# Substitutions in a nanobody against ribosomal protein bS20

The target was bacterial small ribosomal subunit protein bS20.

Target sequence: MAHSKSAKKRIRQNEKRRLHNKALRSAAKTAIKKVMSAIEEGNLEEAKKLLPYAQKKIDKACKRNVIHKNNGARKKSRLYRLVQSISESKEES

Starting nanobody (VHH): QVQLVETGGGLVQPGGSLRLSCTASGFTVEGHFNTWYRQAPGKQRELVAVIRKGSDKVNYTDSVRGRFTISRDNTKNMVYLQMNSLKPEDTAVYYCNVGFTDSWGQGTQVTVSS

Computed backbone of the complex, before any changes:
Amino acid sequence: MAHSKSAKKRIRQNEKRRLHNKALRSAAKTAIKKVMSAIEEGNLEEAKKLLPYAQKKIDKACKRNVIHKNNGARKKSRLYRLVQSISESKEES
Amino acid sequence: QVQLVETGGGLVQPGGSLRLSCTASGFTVEGHFNTWYRQAPGKQRELVAVIRKGSDKVNYTDSVRGRFTISRDNTKNMVYLQMNSLKPEDTAVYYCNVGFTDSWGQGTQVTVSS
Repeated sequence: MAHSKSAKKRIRQNEKRRLHNKALRSAAKTAIKKVMSAIEEGNLEEAKKLLPYAQKKIDKACKRNVIHKNNGARKKSRLYRLVQSISESKEES
Repeated sequence: QVQLVETGGGLVQPGGSLRLSCTASGFTVEGHFNTWYRQAPGKQRELVAVIRKGSDKVNYTDSVRGRFTISRDNTKNMVYLQMNSLKPEDTAVYYCNVGFTDSWGQGTQVTVSS
């Protein structure tokens, strides 16, 4: 009984942690996609608005070690520089 | 798995022209914005040009506007950068990217010197 109760608790805790980590990865990925979609639509004001939200989701995933901190920093820097560079450029056809 | 191969770099004199090509495999260029970046020695990789999905609208950084032209060929799954009136400050390794992929090619070296 003691082994069975302790084992059941450990299984539930591991599954909850696994699902939470998956949710954090997915939230960061989704937030990045929203910024990219705004850029593709030419909605640069929306992309600037969404950028802090994407940075927050990346940071949250890094804090939980779901994304390596060095990889998270690179993603934030690339995303920021892309939004800024396009915002400073003029659209042409 | 996305693979990117940049070609067309070389040594040219100031005022010369080069056409860079980017071949993408495992990924369609049509469905995403496409970008060119460059990286000079000791500097960070910088955006050069963007061609956006679905409208062929383009953006250029100020230092290349009027000299460089980004385009793509959806049937060949290729992205191009036509570089005219090249200057020594355009010397860099040039990289393409498709969408926001973490995959990078080896780049192609462009050297502009007299």

All structures and binding effects here were computed, not measured.

## R52K

Predicted affinity went down with R52K in the binder's CDR2 (numbering is sequential along each chain). The arginine had rested against target E91 and formed a salt bridge with it, whereas the lysine variant could not be placed reliably on the target. Lysine kept the positive charge, so charge alone was apparently not enough here. The starting design remained the running best.

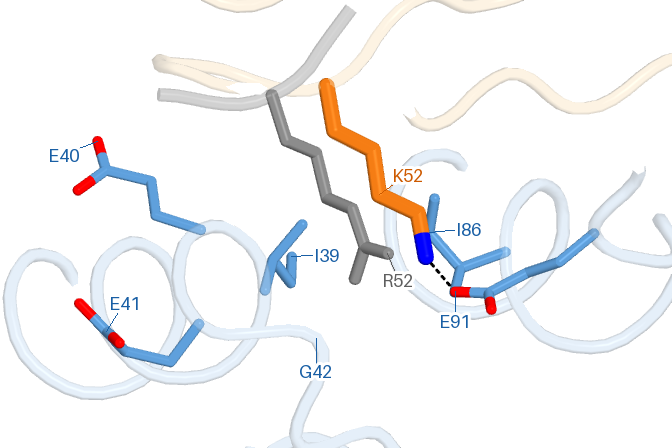
R52K, with the old side chain in gray, the new one in orange and target residues including I39, G42, I86 and E91 in blue. Dashes in these pictures mark polar contacts in a single prediction; the text goes by what most predictions agree on, which may be fewer bonds.

## V58A

With V58A in CDR2, the binder was predicted to hold the target more strongly. Alanine gave up valine's packing against target E92 but kept the hydrogen bond between their backbones. Binder F33 gained contact with target I39 and binder R52 with target G42, while binder K57 lost its packing against target E91. The smaller side chain may have let the loops settle differently. This variant became the running best.

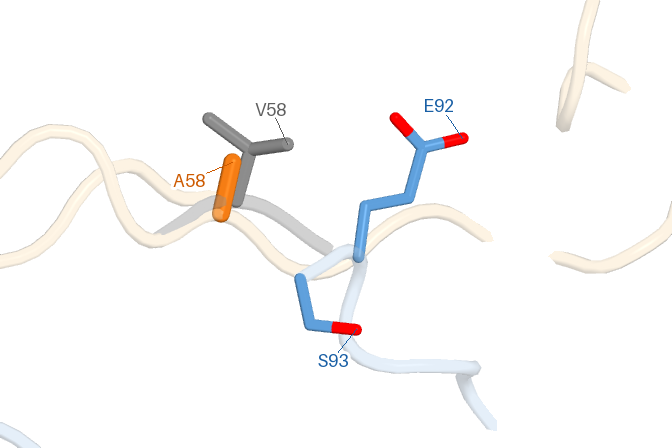
V58A beside target E92 and S93.

## G31D, G54K and K57R

The G31D/G54K/K57R variant was one to drop, with far weaker predicted binding. Binder G31 in CDR1 had only grazed target E40. In CDR2, G54 had no lasting contact and K57 merely brushed target E91 and E92. Those light contacts did not explain the loss, and the variant gave no dependable complex to inspect.

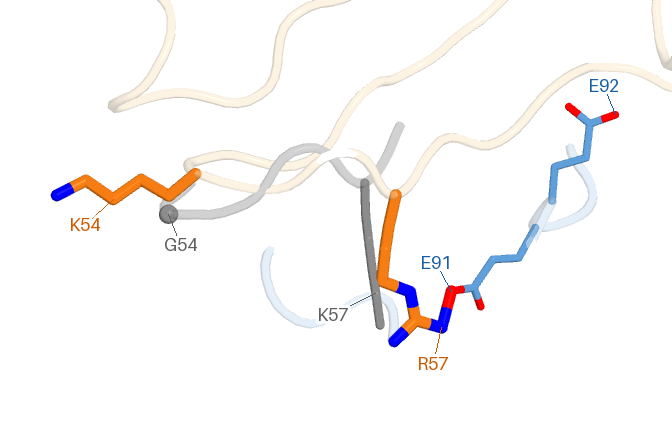
K57R and G54K with target E91 and E92.

## F33L, R52L and F100L

Predicted affinity fell sharply with F33L, R52L and F100L, one substitution in each CDR. Binder F33 had lain against target M36, I39, E40 and L82, and binder F100 against target I32, M36, R78, L79 and L82. No convincing binding mode remained. Leucine may have been too small to cover this largely hydrophobic helical surface, although R52L also removed the salt bridge to target E91.

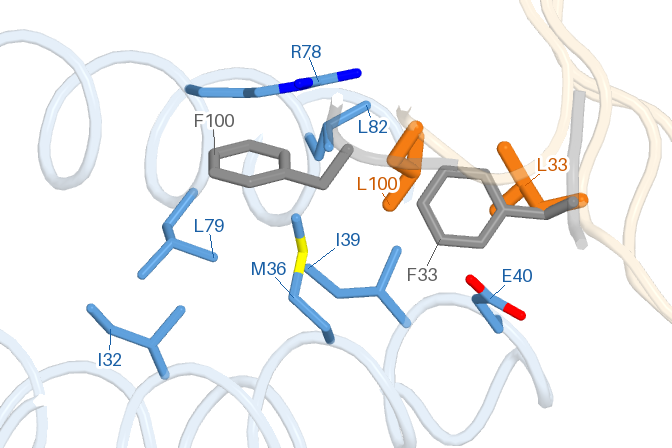
F100L and F33L with target residues including I32, M36, I39, L79 and L82.

## H32S, T101P and D102M

Once given H32S, T101P and D102M, the binder was expected to bind much less strongly, and its placement became uncertain. In CDR3, T101 had made a backbone hydrogen bond to target R78, and D102 had formed salt bridges with target K75 and R78. Proline restricts the backbone and methionine has no charge, so either could have disturbed that arrangement. Binder H32 had only skimmed target E40.

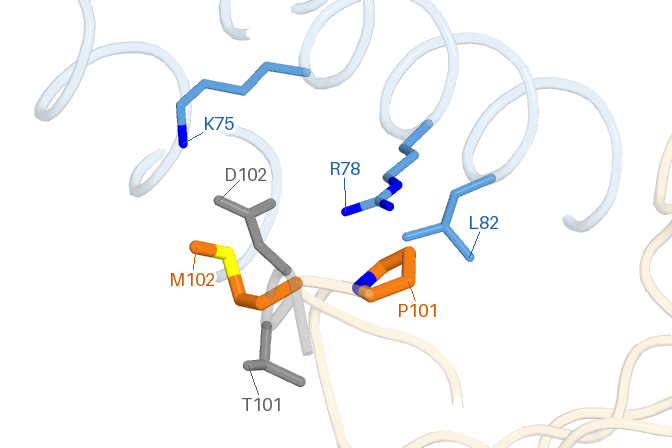
D102M and T101P with target K75, R78 and L82.

## F33Y, F100E and D102E

The F33Y/F100E/D102E variant was discarded, with far worse predicted binding and no trustworthy pose. F100E put a charge where a ring had met target I32, M36, L79 and L82, and burying a carboxylate is usually costly. That made it the likeliest cause, but the added hydroxyl at binder position 33 and the longer acid at 102 were not tested separately.

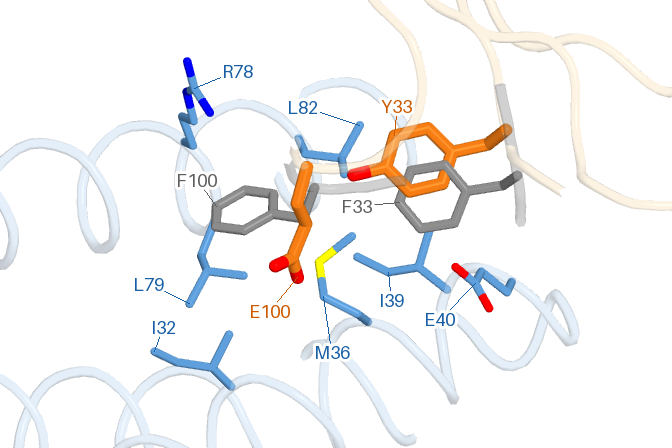
F100E and F33Y with target residues including I32, M36, E40, R78 and L82.

## K57R and D102A

Computed affinity dropped steeply for K57R with D102A, and no well-defined complex emerged. K57R preserved the charge of a binder residue that hardly met the target. D102A removed the acid that had paired with target K75 and R78, making it the more plausible source of the loss.

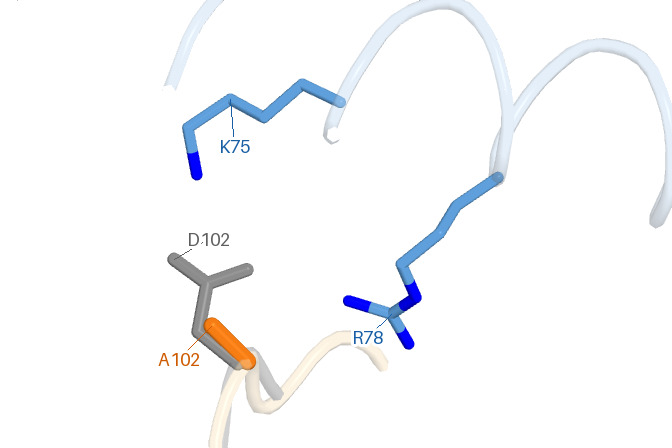
D102A near target K75 and R78, with the variant laid onto the earlier design's pose.

## A58T

With A58T, the binder was predicted to bind less strongly and could not be positioned with confidence. A58 had held target E92 through a backbone hydrogen bond, which needs no polar side chain. Threonine branches at the beta carbon like the original valine, and both fared worse than alanine, suggesting that bulk close to the backbone was unwelcome.

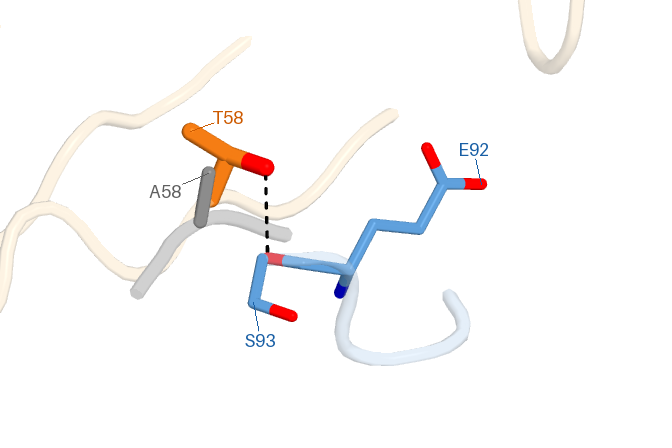
A58T beside target E92 and S93.

## F33I, N59Y and T101R

The F33I/N59Y/T101R variant was rejected, as modelled binding was far weaker and its geometry unresolved. Isoleucine removed the ring facing target M36, I39 and L82. Tyrosine replaced a compact CDR2 residue that had hydrogen-bonded to target S89 and touched K90 and E91. Arginine brought positive charge near target R78. Any of these could have contributed.

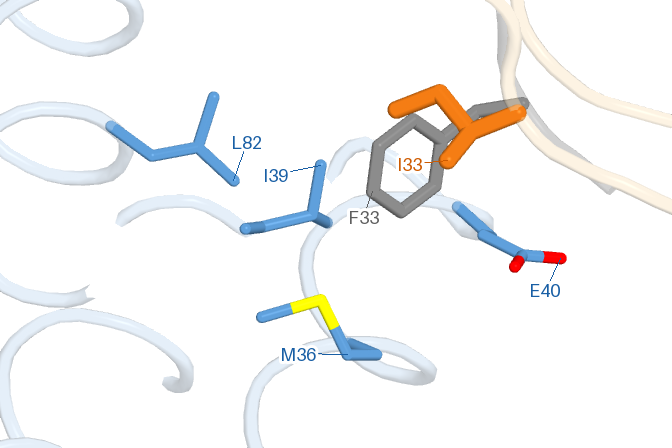
F33I near target M36, I39, E40 and L82, with the variant laid onto the earlier design's pose.

## D102A

Predicted affinity went far down with D102A alone. Alanine could not replace the salt bridges to target K75 and R78, and no reliable pose was found. At this stage the binder appeared to depend on an acid facing that basic stretch of helix.

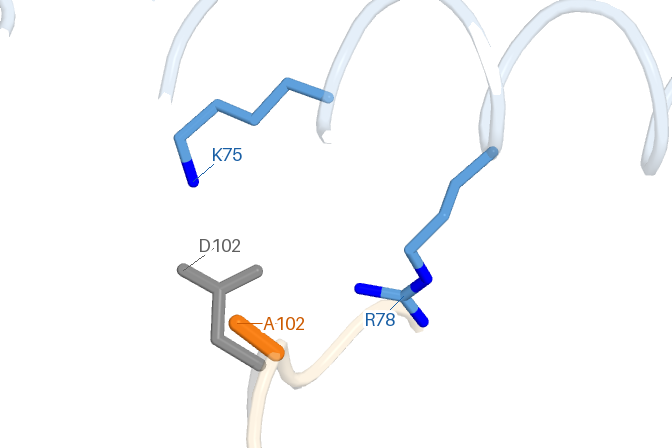
D102A with target K75 and R78, overlaid on the earlier design's pose.

## T101Y and D102A

Carrying both T101Y and D102A, the binder was expected to bind much more weakly. The original pair had supplied a backbone hydrogen bond to target R78 and salt bridges to target K75 and R78. The variant had no settled placement, so tyrosine evidently did not make up for the missing acid. The running best still carried only V58A.

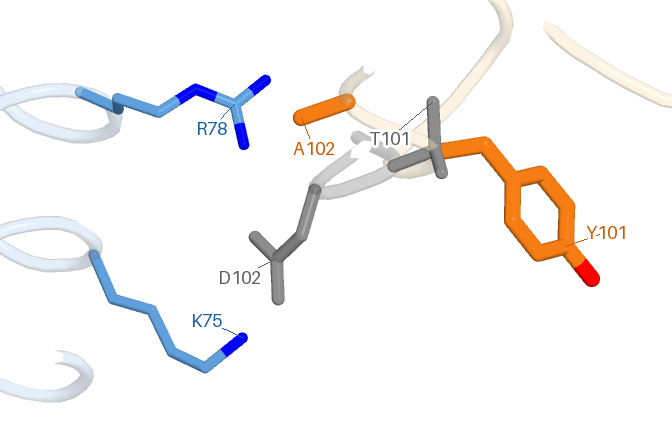
D102A and T101Y with target K75 and R78, overlaid on the earlier design's pose.

## R52F and G54K

The R52F/G54K variant was a keeper, with better predicted binding. Binder R52 had touched target G42 and paired with E91, whereas F52 settled against target I39 and I86. Binder K54, like the glycine before it, made no persistent contact, and binder N59 gained packing against target S89.

The ring plausibly extended the hydrophobic interface, although neither substitution was tested alone. Arginine and phenylalanine both end in a broad, flat group, which lysine and leucine lack, so shape may have mattered more than charge. Both substitutions joined V58A in the running best.

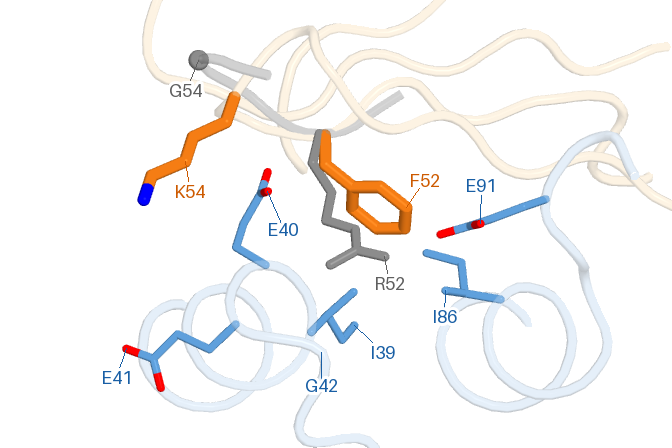
R52F and G54K with target residues including I39, G42, I86 and E91.

## H32D, F100L and T101S

Modelled affinity fell a long way with H32D, F100L and T101S, and the binder shifted on the target. L100 still reached target I32, K75 and R78, with backbone hydrogen bonds to K75 and R78, but lost the ring's contacts with target M36, L79 and L82. Binder S101 kept the backbone bond to target R78, and binder D32 lost histidine's faint touch on target E40.

Elsewhere, binder L47 moved from target S85 and I86 to L82. Target E40 lost its contact with binder F33 and gained a backbone hydrogen bond with binder K54. Reduced hydrophobic coverage at position 100 was a reasonable explanation, though not an isolated one.

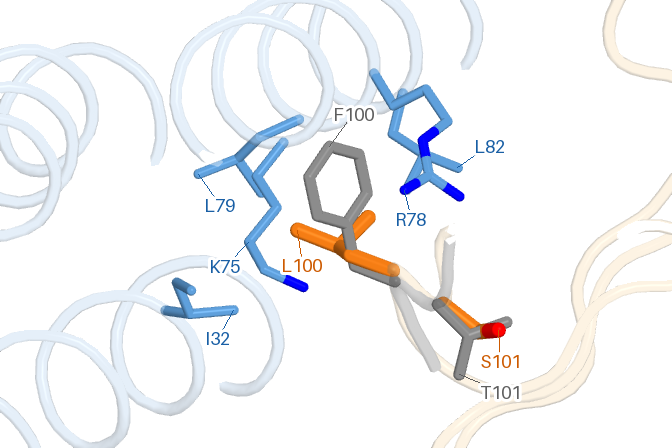
F100L and T101S near target I32, K75, R78, L79 and L82, with the old binder laid onto the new pose.

## T101Y

With T101Y alone, the binder was predicted to bind about as strongly as the running best. Tyrosine kept threonine's backbone hydrogen bond to target R78, which probably explained why the larger side chain mattered so little. The running best was unchanged.

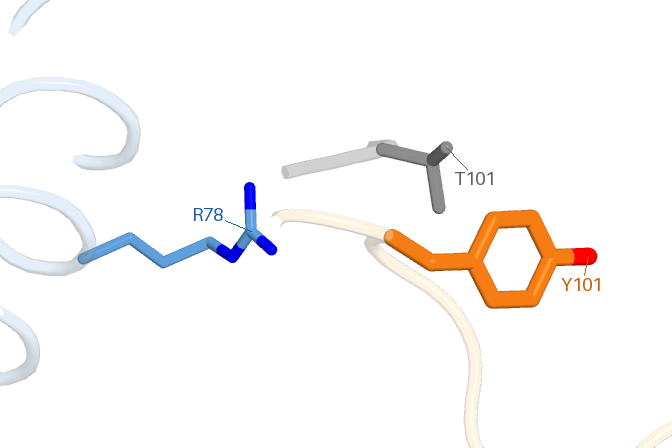
T101Y beside target R78.

## N34M, T101Y and D102A

The N34M/T101Y/D102A variant earned its place, with stronger predicted binding. The salt bridges to target K75 and R78 disappeared, and binder Y101 and A102 only brushed R78. The backbone hydrogen bond to that arginine now came from binder F100 instead of position 101. In CDR1, neither N34 nor M34 had a steady target contact.

These contacts did not readily explain the gain. T101Y with D102A had fared very badly before, but this binder also carried R52F, G54K and N34M. A better-anchored CDR2 may have made the acid dispensable, or methionine may have supported the loops from within. All three substitutions entered the running best.

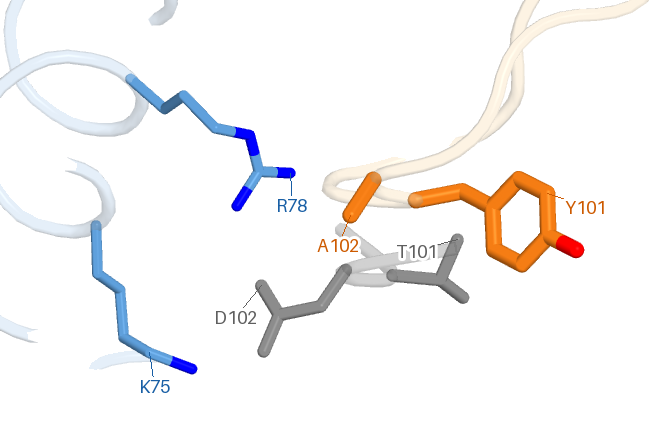
D102A and T101Y beside target K75 and R78.

## G99E and Y101F

Predicted affinity plunged with G99E and Y101F in CDR3, leaving no credible pose. Binder G99 had sat just within reach of target M36 and L82, so glutamate may have crowded a hydrophobic surface or disrupted a loop shape that needed glycine. Y101F, which removed a hydroxyl from a residue only grazing target R78, seemed the less likely cause.

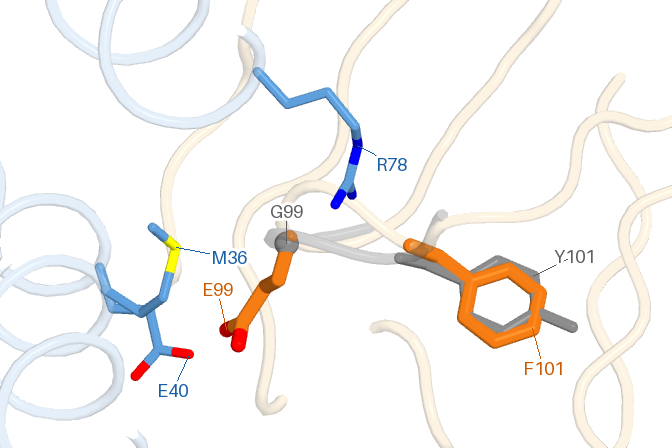
Y101F and G99E near target M36, E40 and R78, with the variant laid onto the earlier design's pose.

## G31M and A102K

Given G31M and A102K, the binder was expected to bind about as well as before. Position 31 stayed in marginal contact with target E40, as did 102 with target R78. Binder K53 gained a salt bridge to target E41 while binder K57 lost its bridge to target E91, perhaps an even trade. Neither substitution was carried forward.

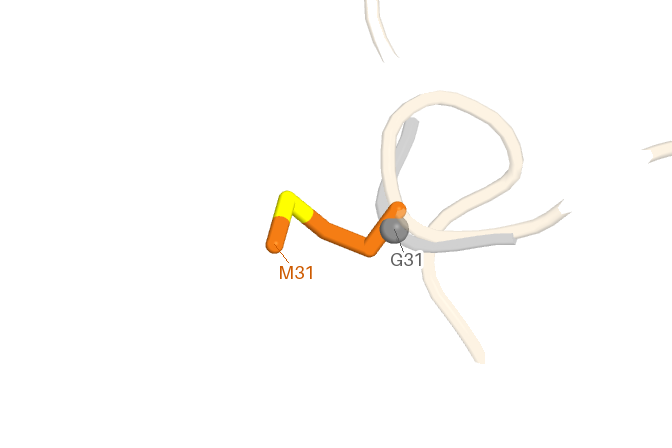
G31M, with no target residue close enough to be drawn.

## F33R, K53Y and A58H

The F33R/K53Y/A58H variant was dropped for far weaker predicted binding. Binder R33 formed a salt bridge with target E40 and still touched I86, but gave up target M36, I39 and L82. Binder Y53 stayed against target E40 without lysine's backbone hydrogen bond.

Target E92 gained a backbone hydrogen bond with binder H58 and packing from binder Y60. However, binder V50 lost target I86, F52 lost target I39, and K57 lost its salt bridge to target E91. The new polar contacts apparently could not repay the lost hydrophobic packing, though no single substitution could be blamed.

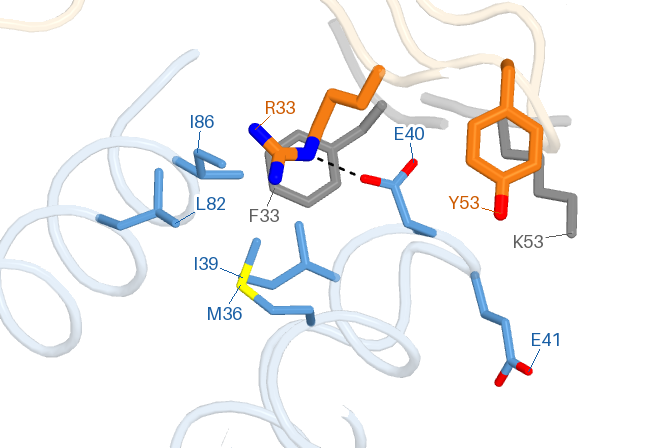
F33R and K53Y with target M36, I39, E40, E41, L82 and I86.

## The resulting design

The best design overall carried N34M, R52F, G54K, V58A, T101Y and D102A. It was predicted to bind far better than the starting nanobody, with moderate confidence in the modelled interface.

Final sequence: QVQLVETGGGLVQPGGSLRLSCTASGFTVEGHFMTWYRQAPGKQRELVAVIFKKSDKANYTDSVRGRFTISRDNTKNMVYLQMNSLKPEDTAVYYCNVGFYASWGQGTQVTVSS

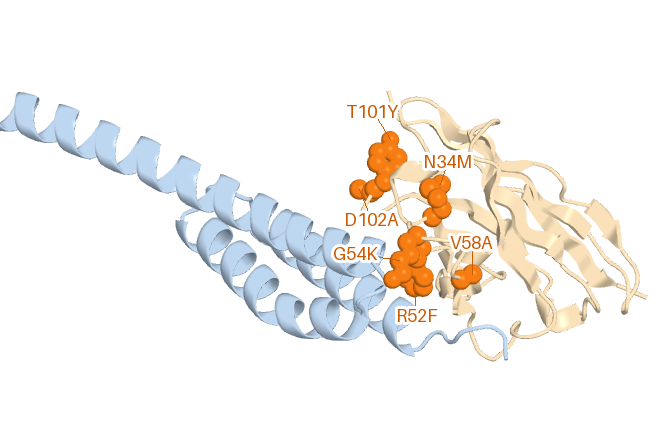
The whole final complex, with the target in pale blue, the binder in pale orange and the side chains that differ from the start as orange spheres.

## What the predictions favored against bS20

The predictions favored aromatic rings on the target's hydrophobic helical surface. Binder F33 covered target M36, I39, L82 and I86. Binder F52 met target I39, G42, L44 and I86, while binder F100 met target I32, M36, K75, R78 and L79. The binder's aliphatic L47 and V50 added packing around target I86.

Polar contacts surrounded this core. Binder K53 bonded to the backbone of target E40, K57 paired with target E91, and N59 hydrogen-bonded to target S89, while framework residues Y60, R65 and G66 met target K90 or E92. At binder position 58, alanine was favored over valine or threonine. Position 101 tolerated tyrosine, and the acid at 102 became dispensable only in a design that also had M34, F52, K54 and Y101.

The predictions argued against shrinking or charging the rings at binder positions 33 and 100, and against glutamate in place of G99, although those changes were always made alongside others. They also disfavored lysine at 52, and giving up the salt bridges to target K75 and R78 without supporting changes elsewhere in the binder.